A methionine at the start of a helix sits in the middle of this site, flanked by glycines, with an arginine nearby. The target is a glycosyl transferase family 28 C-terminal domain-containing protein from Pseudomonadota. All structures and effects on binding described here are computed, not measured.

Target sequence: MIFVTVGTQLAFDRMVGAVDRWVNAKDTQIIAQVGPTEVRFSNIKYKSFLEQEQLDHIMKNTELVVAHAGMGSILSSLSLGKPIIIMPRKASLGEHRNEHQMATAKRFQNRPGVYVAWDEQQLVELLNRWSISRFDNVDEISNTASTEFIANLKQLIGNTQ

Starting binder sequence: MSEVMKKFKKLVQKYKKKVRKAYKESEDKEEFLEQLEFLMGQFPQALENFIDENDLTEEELDEIEDKIIKPLEKNKKNWFFLLVMQ

The binder is an 86-residue, four-helix minibinder. Its helices 2 and 3 meet that methionine, target M71, while helices 1 and 4 lie against the target's C-terminal helix. Each mutant is compared with the working design, the best one so far.

## Mutant 1

L72→E + E73→M is predicted to impair binding severely. Binder L72, in helix 3, rests against target R111 and I141, whereas E73 only grazes target R111. The mutant cannot be placed reliably, so its contacts are unknown, though a charge may be unwelcome where the leucine sat.

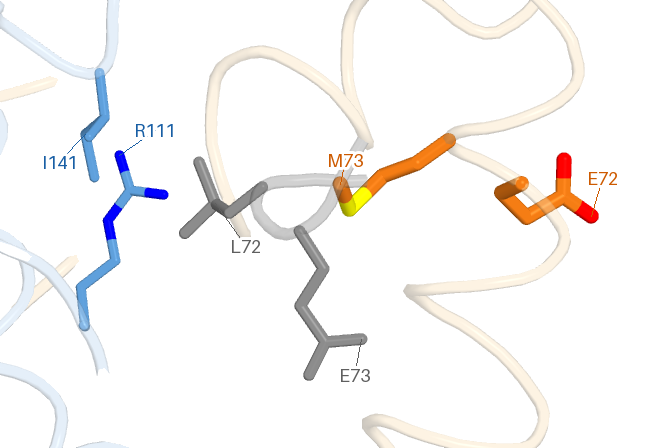
L72→E + E73→M overlaid on the working design's pose, with old side chains gray, new ones orange, and target R111 and I141 blue. The close-ups each come from a single predicted structure, whose polar contacts are dashed; some don't hold up in repeat predictions, and the text doesn't count them.

## Mutant 2

E65→H + D66→N is expected to leave binding about the same, and is not kept. Both helix 3 acids give up salt bridges to target R107. However, H65 retains the packing and the hydrogen bond to target T104, and N66 hydrogen-bonds to target R107, which may compensate.

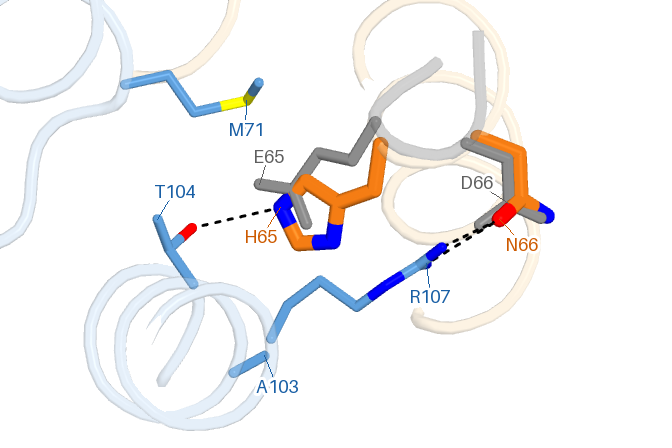
E65→H + D66→N beside target M71, T104 and R107.

## Mutant 3

N49→A + F81→M is expected to give a weaker binder. In helix 4, F81 covers target F149, N152, L153 and L156, while methionine reaches just F149 and L153. Binder N49 hardly meets the target, so losing the broad aromatic face is the likelier cause.

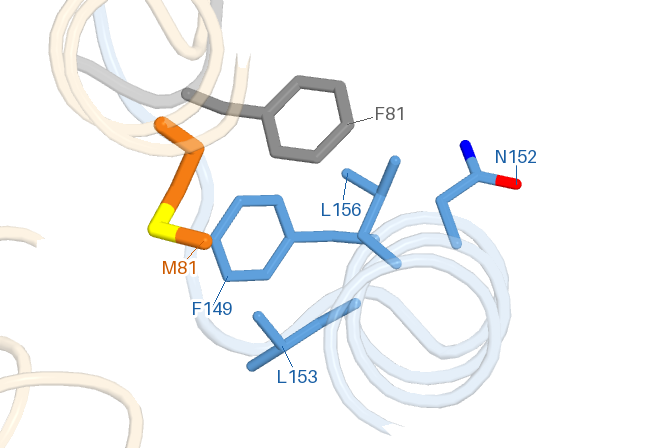
F81→M with target F149, N152, L153 and L156.

## Mutant 4

G41→L + P44→N is predicted to improve binding, and both edits enter the working design. G41 has no stable contact, but leucine reaches target D56 and S76. N44 keeps the proline's contacts with target G72 and L75 and adds a hydrogen bond to target S76. Replacing glycine and proline may also steady helix 2, though neither edit can be credited alone.

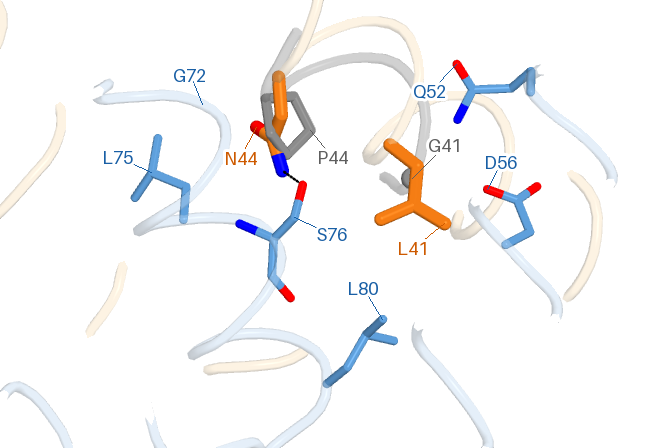
G41→L + P44→N among target D56, G72, L75 and S76.

## Mutant 5

Q45→M + E65→P is expected to hurt badly. Binder position 45 is peripheral before and after. P65 still touches target M71 and R107, but loses the hydrogen bond to target T104 and the salt bridge. Proline probably also strains helix 3.

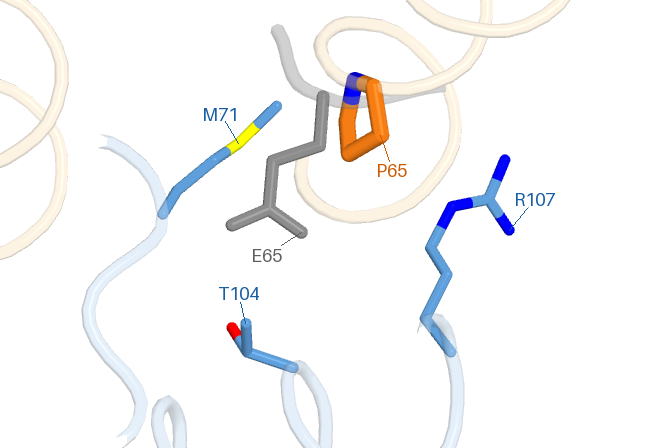
E65→P facing target M71, T104 and R107.

## Mutant 6

E53→I + K76→G is expected to help, and the pair is carried forward. In helix 2, I53 settles against target Q9, which the glutamate only brushed. Binder loop position 76 makes little contact either way, but neighbouring K77 gains a backbone hydrogen bond with target S142. Either the added packing or a more flexible loop could be responsible.

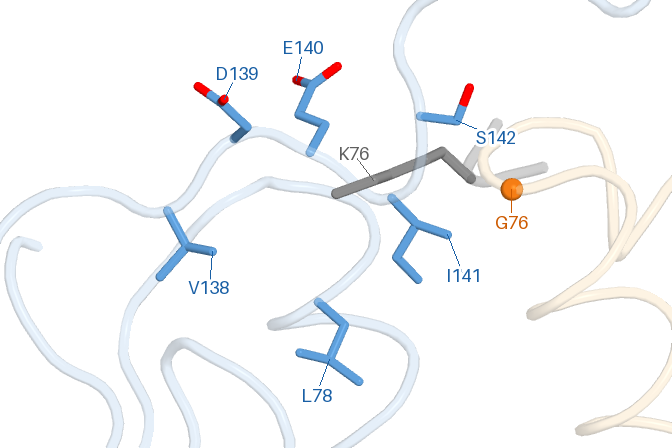
K76→G near the target stretch from V138 to S142.

## Mutant 7

With E37→D + E65→R, the design is expected to be a much weaker binder. The shorter D37, in helix 2, loses the salt bridge to target K60. R65 still hydrogen-bonds to target T104, but puts a positive charge beside target R107, and the binder shifts. Repulsion probably compounds the lost attraction.

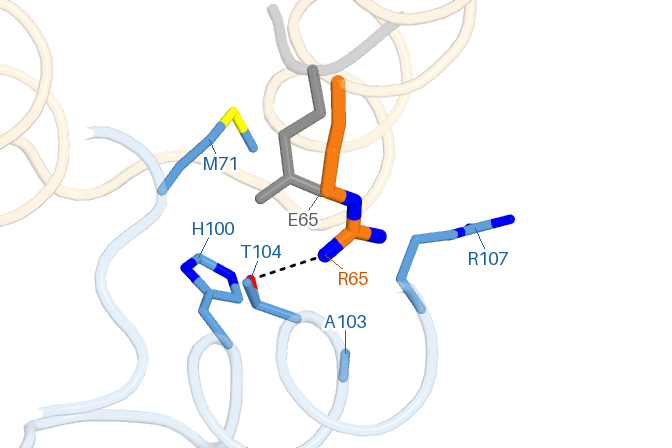
E65→R alongside target M71, H100, T104 and R107.

## Mutant 8

Q42→R + N78→Q makes no clear difference to predicted binding, so the working design stands. R42 stays against target Q52 and adds a salt bridge to target D56, but binder F38 and L41 lose contact with that aspartate, perhaps cancelling the gain. In helix 4, either amide at position 78 rests on target F149.

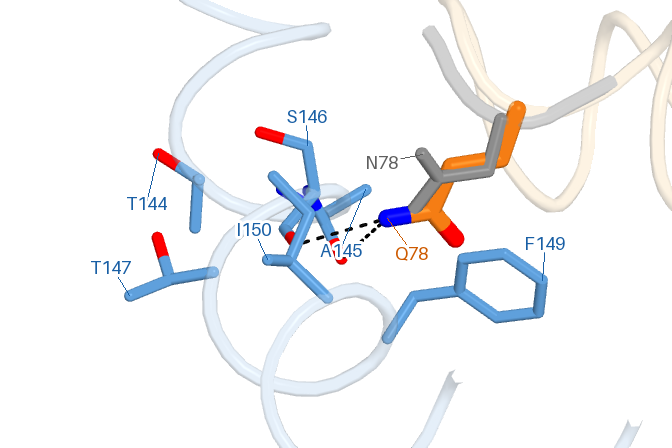
N78→Q near target T144, A145, F149 and I150.

## Mutant 9

L72→R + N78→M is predicted to impair binding. Binder position 72 trades target I141 for target L78, and binder K77 loses its backbone bond to target S142. Since M78 preserves the contact with target F149, the arginine is the more plausible cause.

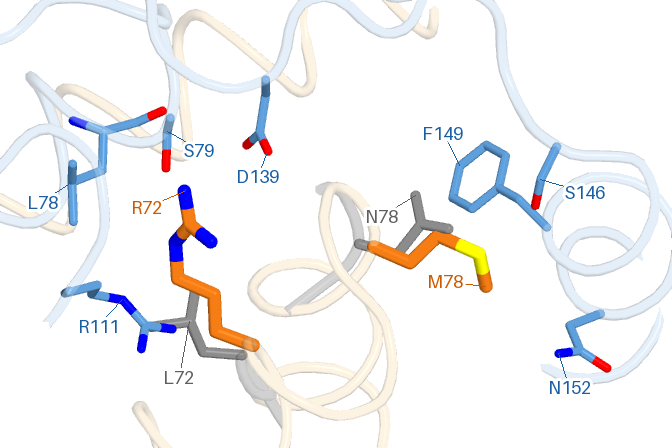
L72→R + N78→M with target L78, R111 and F149.

## Mutant 10

E37→R + E65→L is expected to hurt considerably. R37 cannot pair with target K60 and is left with only marginal contacts. L65 lies against target M71 and R107 but makes neither of the glutamate's polar bonds. Packing alone apparently cannot replace what the two acids supply.

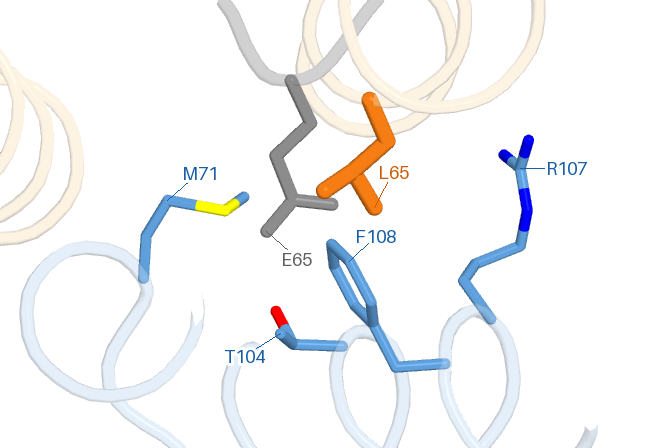
E65→L beside target M71, T104, R107 and F108.

## Mutant 11

F38→V + L41→V is expected to make a far weaker binder. F38 leans on target D56, and L41 on target D56, S76 and L80. The valines scarcely reach this surface, and binder E37 loses its salt bridge to target K60. Valine is probably too short here, and its branched shape also suits helices less well.

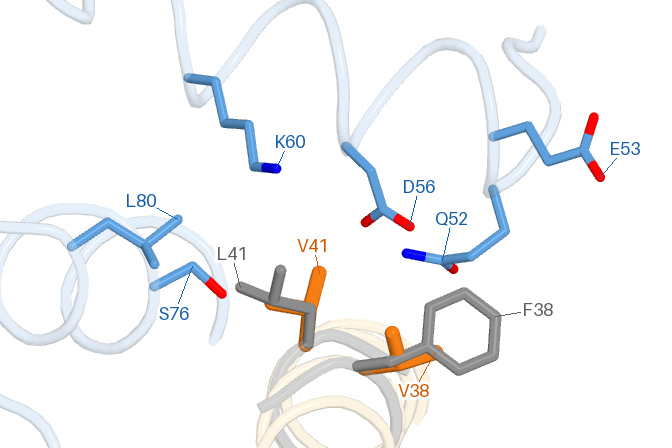
F38→V + L41→V opposite target D56, K60, S76 and L80.

## Mutant 12

E65→Y + E73→R is expected to hurt. Y65 picks up target F108 but forfeits the polar bonds to target T104 and R107. R73 turns a salt bridge with target R111 into a meeting of like charges, and the binder moves. Both edits remove acids from a positive patch, so either may contribute.

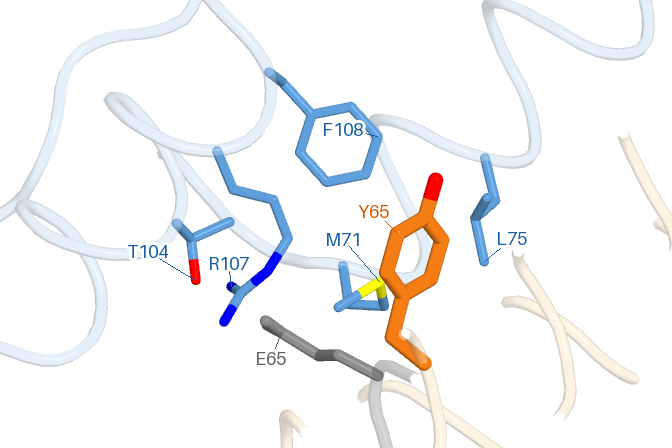
E65→Y among target M71, T104, R107 and F108.

## Mutant 13

E48→H + E58→L is predicted to impair binding sharply, and the mutant has no dependable placement. In helix 2, E48 hydrogen-bonds to target H68 and S73 and to the backbone of target G72 and S73, whereas E58 only skims target H100. A histidine ring probably cannot reproduce the carboxylate's network.

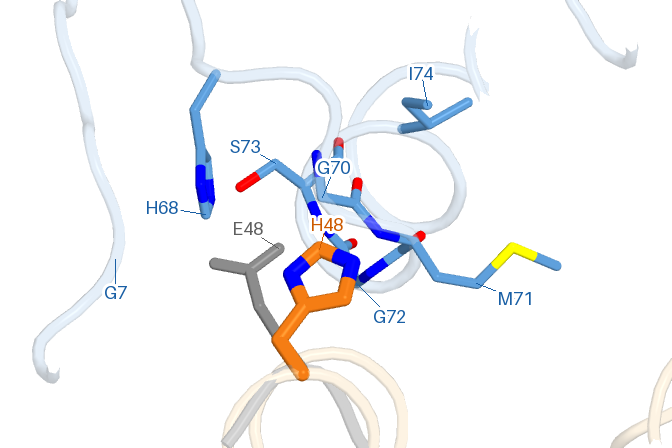
E48→H overlaid on the working design's pose, by target H68, G70, G72 and S73.

## Mutant 14

E37→D + D66→S is expected to yield a weaker binder. D37 again falls short of target K60, while S66 exchanges a salt bridge to target R107 for a hydrogen bond. A similar exchange is tolerated in mutant 2, which points toward position 37 without proving it.

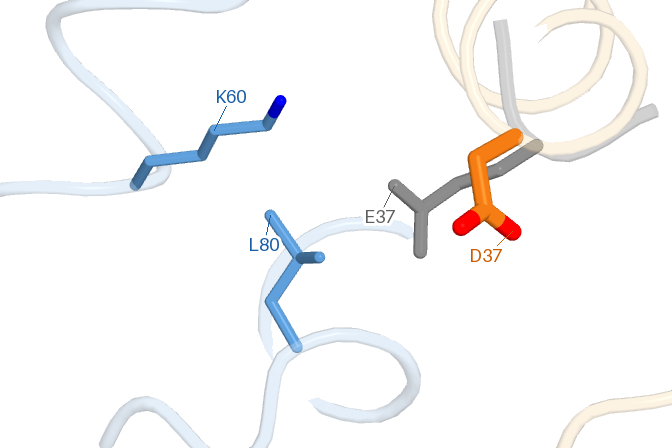
E37→D with target K60 and L80.

## Mutant 15

E48→D + L61→F is predicted to improve binding, and both edits are kept. D48 preserves the glutamate's network and adds a hydrogen bond to the backbone of target M71. The shorter acid may fit better against the exposed backbone amides at the start of that target helix. In binder helix 3, F61 lies on target H100 as leucine did, and may contribute too.

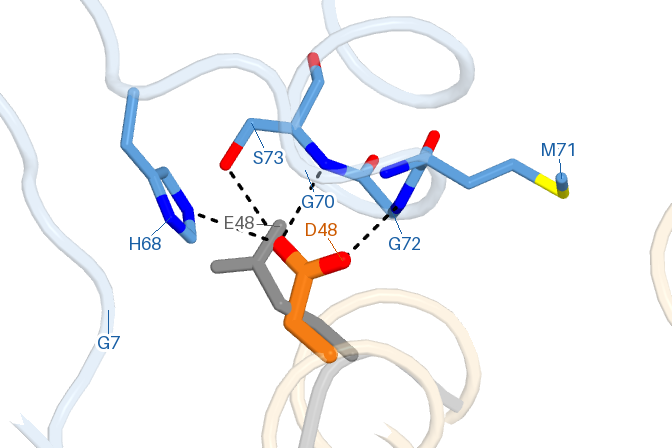
E48→D beside target H68, G70, M71, G72 and S73.

## The resulting design

The best design overall carries G41→L + P44→N + E48→D + E53→I + L61→F + K76→G. It is expected to be a much stronger binder than the start, and its interface is modelled with confidence.

Final sequence: MSEVMKKFKKLVQKYKKKVRKAYKESEDKEEFLEQLEFLMLQFNQALDNFIDINDLTEEEFDEIEDKIIKPLEKNGKNWFFLLVMQ

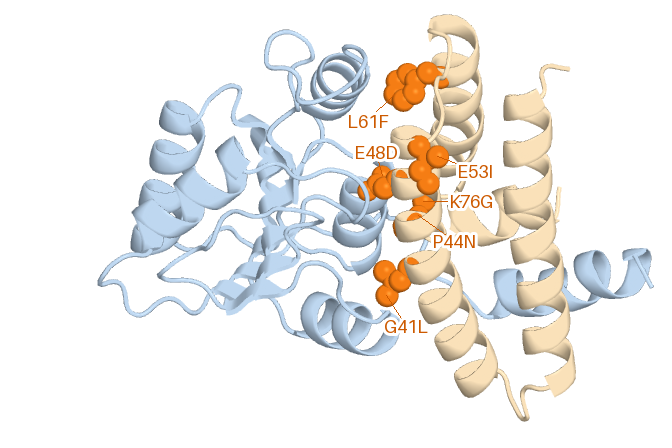
The final complex, with the target pale blue, the binder pale orange and the changed side chains as orange spheres.

## What this target wants

The predictions favor a carboxylate at binder position 48, aspartate in the best design, against the backbone of target M71 to S73. Along the same binder helix, they favor a glutamate at 37 to reach target K60, large hydrophobic side chains at 38 and 41, and an asparagine at 44 bonding to target S76.

In helix 3, they favor a residue at 65 that hydrogen-bonds to target T104 without repelling target R107. Glutamate does this, and histidine is tolerated alongside N66. Leucine at 72 and phenylalanine at 81 provide hydrophobic contact further along the binder, and I53, F61 and G76 also come from favorable pairs.

The predictions argue against shortening 37, 38 or 41, arginine at 37, histidine at 48, a charge at 72, and arginine, proline or bulky nonpolar residues at 65. Because every mutant combines two edits, these single-position preferences remain inferences.